# Reading a minibinder interface on a STAS/SEC14 domain protein

The target is a STAS/SEC14 domain-containing protein from Gammaproteobacteria, possibly one domain of a longer chain.

Target sequence: MNQFLAHGQFYIRTEGQCLYTQMLGVWNKEGTERYSQAVKNQAQRMLSSPWARIVDLAEFEGGGSEVTAELTRLQRWAKDNSCIYVVFILPKSLVEYMLQSAHDVYQPFEIVQSKQEAEILAQQQLQQYTVI

The binder is a helical miniprotein of 66 residues.

Starting sequence: SISPKGARAVDRIVTIVSMIYGIPPEEIRAAIAADPELRELLKDPDAADDQELELEVLERFLERRA

Predicted starting complex, target first:
């Protein structure tokens, strides 16, 4: 049964107070729950101080409503647990069309097209937040 | 009646937009379904390549909300 097999590939790395995740392919509910738990497990070392997320969506192919619901819960969990900034990585073609200020957002975020830009922004935000 | 390619494009865009802007996914899907030109494009498996289809869905959704 499809509902018992997790679908969706991801990679997670941490550097200091920054958690980088890359999401790839088509996802289902079970795969998203696995990802959510892995993110929470990796973030445990960071929760005592402000931390940032980088979410690489360049190869992500989406999923249904259950995937979206679980990802929304994860993002709220991160905000509620000291995550102060998110950087999303998208293909260049999509970045041009995303409207950053069209709606209220979960937290401060940015959209970039490269991991290097994402790392720079995340470090800048963490430094500014902790100095203040 | 939506083609498999169309369904994938919608799922990807709905998921990404919902994640980034916090818009309820049912609201995004309803806006897509209400756009007759998008509906026709999403039914045709040969109308556009995957990237063009995704961009059209995103562009029309964001422009209607602007």
């Amino acid at each position: 049964m499809n509902q018992f097999l997790a679908h969706g590939q991801f990679y997670i790395r941490t550097e200091g107070q920054c958690l980088y995740t890359q999401m790839l392919g088509v996802w289902n509910k079970e795969g998203t729950e696995r990802y959510s738990q892995a993110v929470k497990n990796q973030a445990q070392r960071m929760l005592s101080s402000p931390w940032a997320r980088i979410v690489d969506l360049a190869e992500f192919e989406g999923g249904g409503s259950e995937v979206t619901a679980e990802l929304t819960r994860l993002q709220r969990w991160a905000k509620d647990n000291s995550c102060i900034y998110v950087v999303f990585i998208l293909p260049k073609s999509l970045v041009e069309y995303m409207l950053q200020s069209a709606h209220d957002v979960y937290q401060p975020f940015e959209i970039v097209q490269s991991k290097q830009e994402a790392e720079i922004l995340a470090q800048q935000q963490l430094q500014q937040y902790t100095v203040i | 009646s939506i083609s498999p390619k169309g369904a994938r494009a919608v799922d990807r865009i709905v998921t990404i937009v919902s994640m980034i802007y916090g818009i309820p996914p049912e609201e995004i899907r309803a806006a897509i379904a209400a756009d007759p030109e998008l509906r026709e494009l999403l039914k045709d498996p040969d109308a556009a390549d995957d990237q063009e289809l995704e961009l059209e869905v995103l562009e029309r959704f964001l422009e209607r909300r602007a």

The site on the target includes strand residues F88, L90 and F109, a loop running from F60 to G63, and helices bearing T68, L71 and Q75 in one stretch and L94, Y97 and M98 in another. All structures and binding outcomes here come from computation, not experiment.

Each design is built on the best one so far, called the reference, and compared with it. Substitutions always refer to the binder.

## I13S+I20S+P25L

Q: Binder I20, in helix 1, rests against target F88, L90, M98, F109 and I111. I13 grazes target L94, and P25, in helix 2, meets T68. What happens with two serines and a leucine here?

A: The design is much less likely to bind, by the model, which finds no reliable placement for it. Taking I20 out of its hydrophobic surroundings is a plausible cause, though the three substitutions cannot be separated.

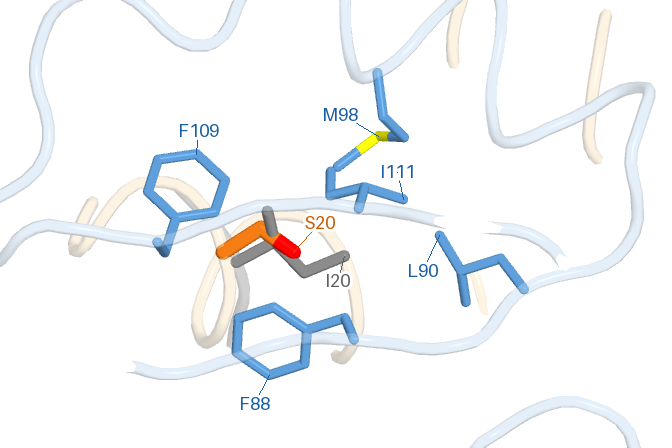
I20S beside target F88, L90, M98, F109 and I111, with the old side chain gray, the new one orange and target residues blue. In every panel, a dashed line is a polar contact in that particular model; a bond that most other predictions lack is treated as absent in the text.

## D11E+R12N+R65Q

Q: Binder D11 touches target G63, while R12 lies against E61 and hydrogen-bonds to the backbone of A58 and F60. R65, in helix 4, meets target H103. How do other polar residues fare?

A: By the model, binding becomes far less likely. E11 only brushes target G63 and G64, N12 keeps E61 but loses the hydrogen bonds, and Q65 still meets H103. Asparagine may lack the reach and charge this loop favors, but it is not tested alone.

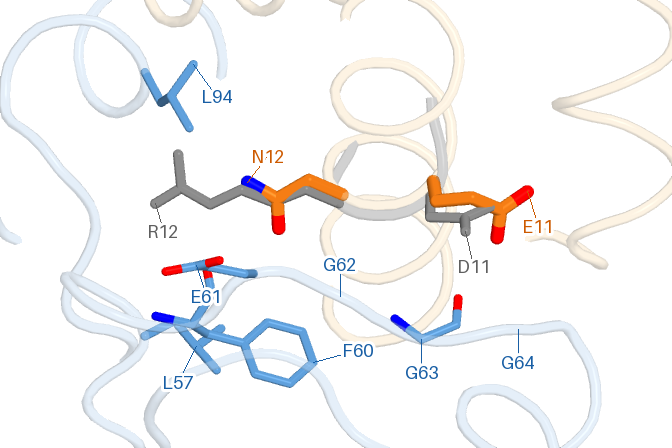
R12N and D11E beside the target loop from F60 to G64.

## E59K

Q: Binder E59, in helix 4, lies against target Y97. What does reversing its charge do?

A: This design is more likely to bind, by the model, and becomes the reference. K59 still lies against Y97, while binder L55 loses touch with target L94. The contacts do not explain the gain, though a positive charge may suit the aromatic ring and the acidic residues on the target.

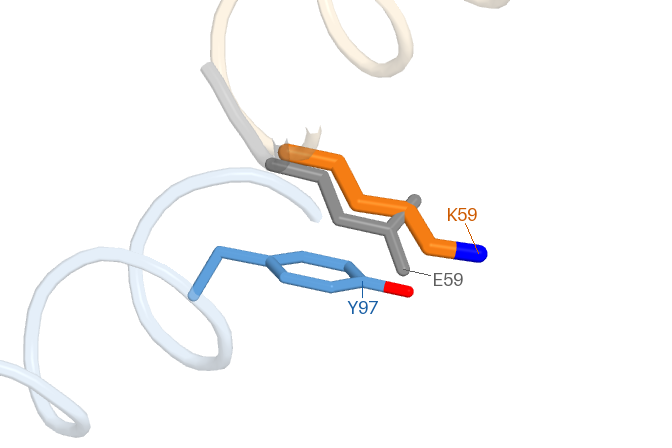
E59K beside target Y97.

## I16V+G22N

Q: Binder I16 touches target L90, and G22, in the loop after helix 1, skims Y106. What if the first shrinks and the second grows?

A: The pair is less likely to bind, by the model. V16 still reaches L90, and N22 settles against Y106. Valine may fill the hydrophobic space less well, or the turn may miss glycine's flexibility.

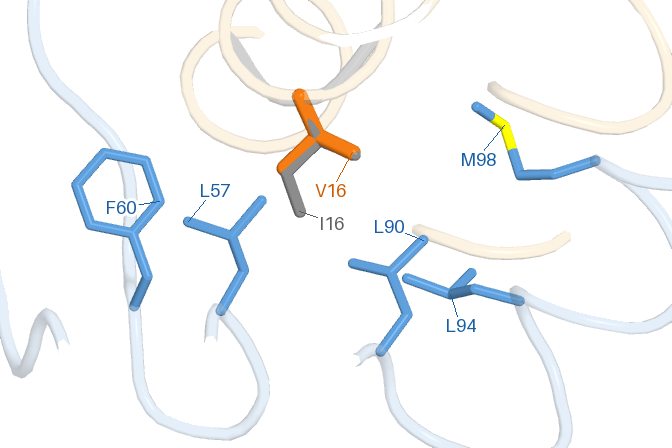
I16V near target L57, F60, L90, L94 and M98.

## T15V+R29L+L55S

Q: Binder T15 sits against target F60 and G62 and hydrogen-bonds to the G63 backbone. R29, in helix 2, grazes target G63 to S65, and L55 touches Y97. How does this exchange of polar and nonpolar residues turn out?

A: The model rates it less likely to bind. V15 touches F60 and G63 but has no hydroxyl for the hydrogen bond, a possible cause. L29 makes no lasting contact, and binder I20 loses target I111. S55 keeps Y97 and gains a hydrogen bond to the S93 backbone, evidently too little to compensate.

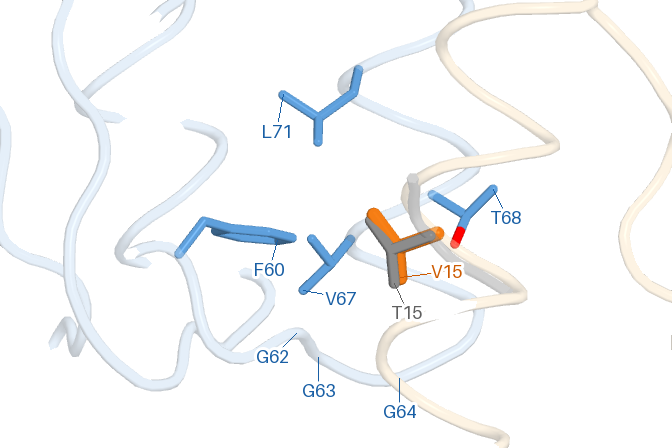
T15V near target F60, G62, G63 and T68.

## R12N+R29L+L58M

Q: In the reference, binder R12 touches target E61 and hydrogen-bonds to the backbone of L57, A58 and F60. R29 skims G63 to S65, and L58, in helix 4, rests on L94, Y97 and M98. What do these three substitutions bring?

A: They leave the binder much less likely to bind, by the model. M58 keeps leucine's partners, and L29 has no stable ones. N12 touches target E61 and hydrogen-bonds to the G62 backbone instead, while binder T15 trades its G63 bond for one to T68. R12N has now appeared in two large losses, which suggests, without proving, that the loop favors arginine.

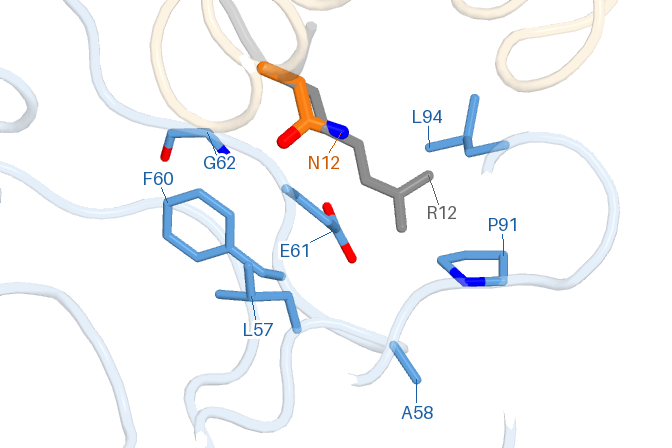
R12N near target L57, A58, F60, E61 and G62.

## E54D+L55A

Q: In helix 4, binder E54 has no consistent target partner, and L55 touches Y97. What comes of shortening both?

A: By the model, the result is more likely to bind, so both substitutions join E59K in the reference. A55 touches target S93 and Y97, and D54 brushes L94. Binder R12 exchanges its backbone hydrogen bonds for a salt bridge with target E61. Smaller side chains may let the helices seat better, though neither substitution can claim the credit alone.

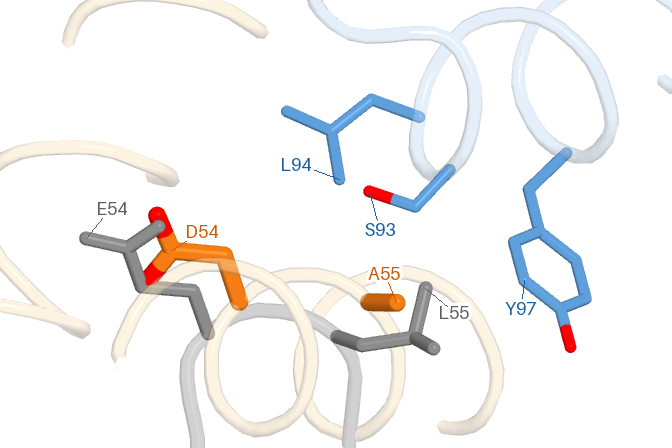
L55A and E54D near target S93, L94 and Y97.

## I2P+P25A+K59R

Q: Binder I2, near the chain's start, has no regular target contact. P25 meets target T68, and K59 meets Y97. What changes with proline, alanine and arginine in their places?

A: The design is about as likely to bind, by the model, and the reference stays. P2 remains uninvolved, A25 and R59 keep the old partners, and binder L62 picks up target S101. Arginine preserves the positive charge at 59, which may be what matters there.

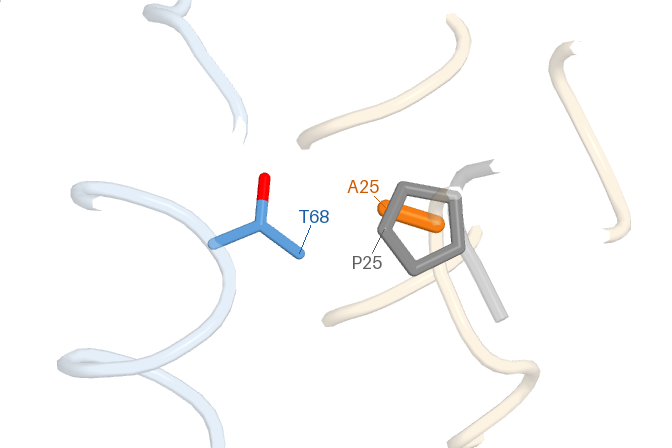
P25A beside target T68.

## R12Y

Q: Binder R12 now lies against target E61 and forms a salt bridge with it. How does an aromatic ring compare?

A: With tyrosine, the design is less likely to bind, by the model. Y12 touches target F60, E61 and L94 but cannot form the salt bridge, and binder I13 loses L94. This lone substitution suggests that added packing does not replace a long, positive side chain beside the acidic loop.

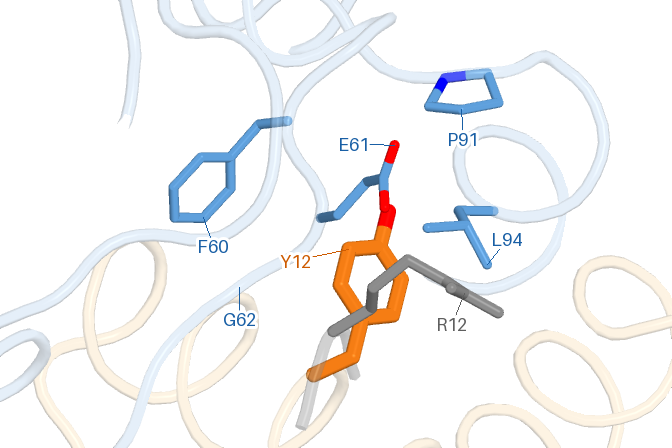
R12Y near target F60, E61 and L94.

## S18A+M19Q

Q: Binder S18 only skims target T68. M19 nestles among L57, F60, L71 and F88, and its backbone hydrogen-bonds to Q75. What follows from alanine and glutamine here?

A: Binding is less likely, by the model. A18 skims T68 as before. Q19 keeps L71, F88 and the backbone bond but loses L57 and F60, and binder R12 loses its salt bridge. A polar amide probably suits this greasy pocket less well than methionine does.

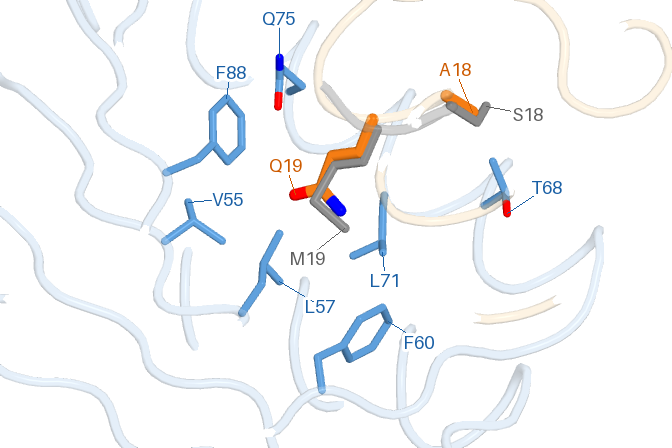
M19Q and S18A near target L57, F60, T68, L71, Q75 and F88.

## Y21F+R65H

Q: Binder Y21 touches target M98 and F109 and hydrogen-bonds to the M98 backbone. R65 has no dependable contact in this reference. What happens when the hydroxyl goes and histidine takes position 65?

A: The model finds this design roughly as likely to bind, so neither substitution is kept. F21 touches target M98, S101, H103 and F109, while H65 has no steady partner. The hydrogen bond seems dispensable, perhaps offset by wider packing.

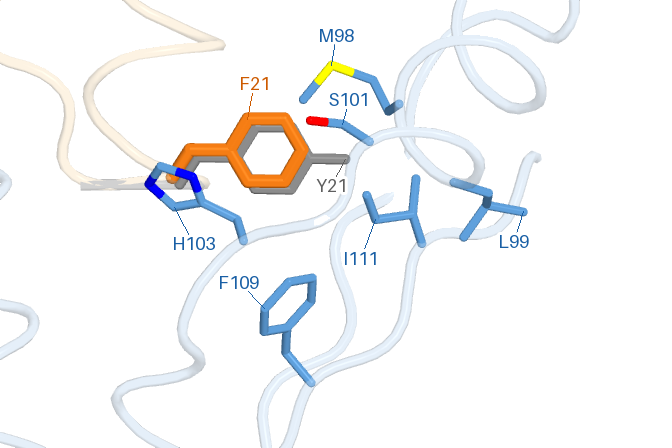
Y21F near target M98, S101, H103 and F109.

## D11N+Y21M+A47G

Q: Binder D11 lightly touches target E61, G62 and G63. Y21 still meets M98 and F109, and A47 sits in a loop with no regular target contact. How does this trio fare?

A: It is more likely to bind, by the model, and all three substitutions enter the reference. N11 hydrogen-bonds to the target E61 backbone and rests on G62 and G63. M21 touches M98, S101 and A102, while G47 stays uninvolved. Binder M19 also gains target M23, and P25 gains S65. Removing a negative charge near E61 may help, as may methionine's flexibility, but their shares are unknown.

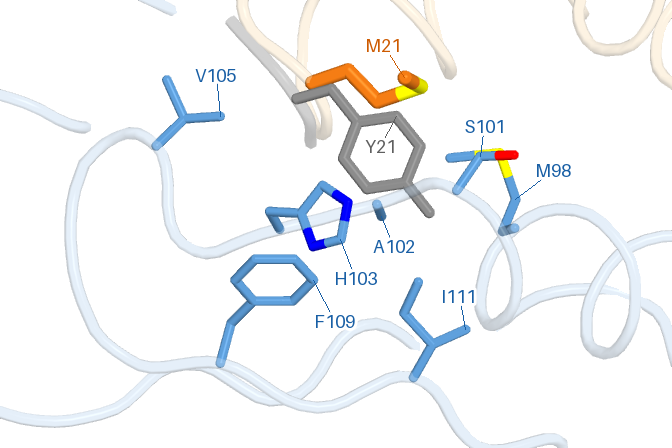
Y21M near target M98, S101, A102 and F109.

## R29K

Q: Binder R29 just brushes target G63. What does lysine do in its place?

A: By the model, the design is about equally likely to bind, and R29 stays. K29 has no persistent contact, so that light touch probably contributes little.

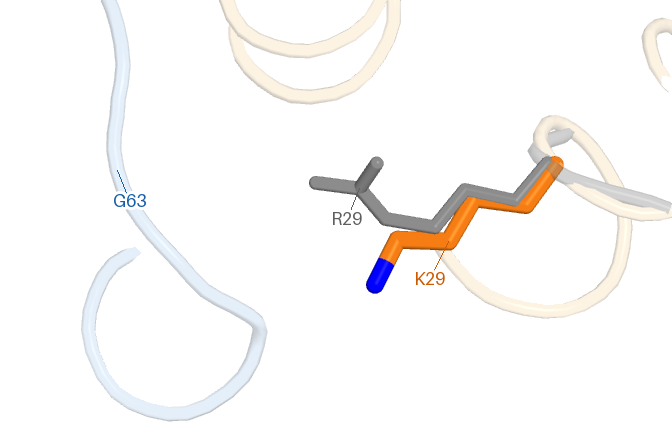
R29K near target G63.

## S18L+L58F

Q: Binder S18 grazes target T68, and L58 rests on L94, Y97 and M98. What is the effect of enlarging both?

A: The design is far less likely to bind, by the model, and no trustworthy bound arrangement emerges. Crowding at either position could be responsible.

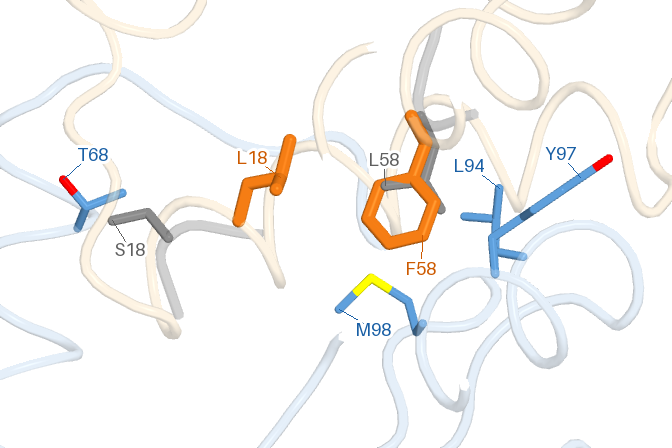
L58F and S18L overlaid on the reference's pose, near target T68, L94, Y97 and M98.

## L58F

Q: What happens when only binder L58, against target L94, Y97 and M98, becomes phenylalanine?

A: This substitution by itself makes binding much less likely, by the model. F58 keeps the same partners, but binder M19 loses target M23 and P25 loses S65, while Q51 gains contacts with P91 and S93. The rigid ring may tilt the binder. L58F could account for much of the previous loss, leaving the effect of S18L unknown.

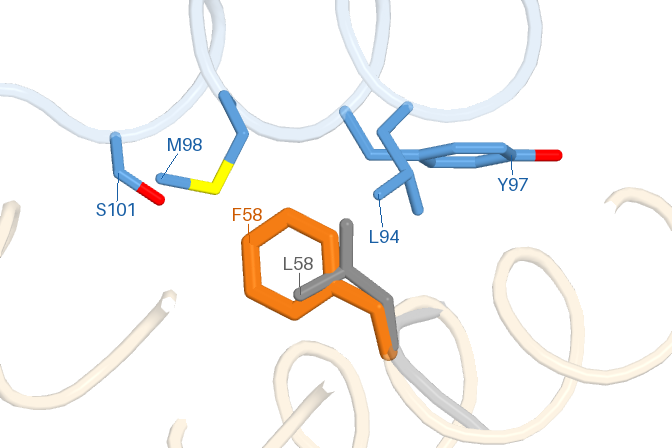
L58F near target L94, Y97, M98 and S101.

## R12Y+V17I+K59H

Q: Binder R12 lies against target E61, V17 skims M98, and K59 meets Y97. How do tyrosine, isoleucine and histidine compare?

A: Together they are much less likely to bind, by the model. Y12 again touches target F60, E61 and L94, I17 has no stable contact, H59 keeps Y97, and binder M21 loses A102. R12Y was unfavorable alone, and since histidine is mostly neutral, giving up a second positive charge may deepen the loss.

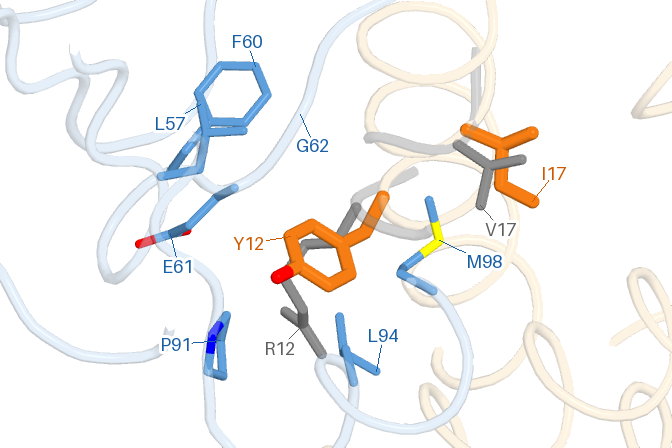
R12Y and V17I near target F60, E61, L94 and M98.

## G22F

Q: Binder G22 lightly touches target V105 and Y106. What does a large aromatic side chain do in this loop?

A: The design is about as likely to bind as before, by the model, and is not carried forward. F22 reaches target T72, Q75 and Y106, while binder M19 loses M23, so gains and losses may cancel. Glycine appears replaceable, which points tentatively to I16V as the trouble in I16V+G22N.

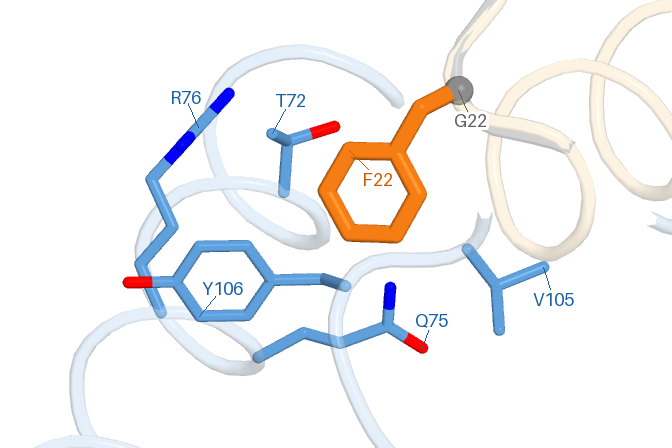
G22F near target T72, Q75, V105 and Y106.

## The resulting design

The best design overall carries D11N+Y21M+A47G+E54D+L55A+E59K. By the model, it is much more likely to bind than the starting design, and its interface is predicted with confidence.

Final sequence: SISPKGARAVNRIVTIVSMIMGIPPEEIRAAIAADPELRELLKDPDGADDQELDAEVLKRFLERRA

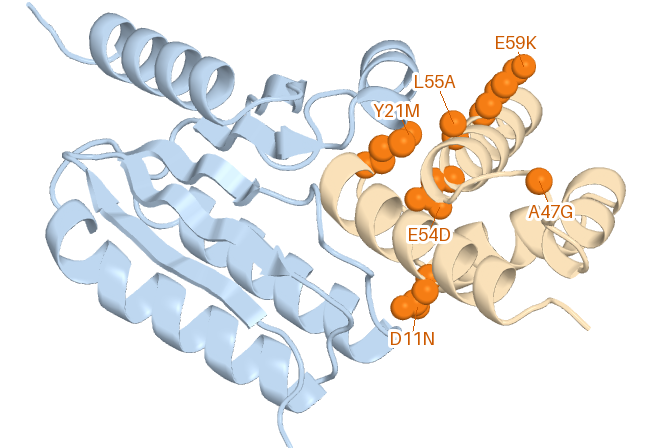
The whole final complex, with the target pale blue, the binder pale orange and side chains that differ from the start as orange spheres.

## What this target wants

The predictions favor a hydrophobic face on binder helix 1: I16 against target L90, M19 in the pocket lined by L57, F60, L71 and F88, and I20 against F88, L90, M98 and F109. Designs that shrink these residues or make them polar fare worse, though always with other substitutions present. Binder position 21 accepts methionine or an aromatic ring against target M98.

Along the target's F60 to G63 loop, the predictions favor arginine at binder position 12, a hydrogen-bonding threonine at 15 and, more tentatively, neutral asparagine at 11. Against the target helix bearing Y97, they favor leucine at binder position 58 and a positive charge at 59, with the short D54 and A55 supported as a pair.

The clearest substitutions to avoid are L58F and R12Y, each predicted to hurt on its own, and R12N is also suspect. Extra contacts alone are a poor guide: Y12 and F22 both touch more of the target, yet neither improves predicted binding.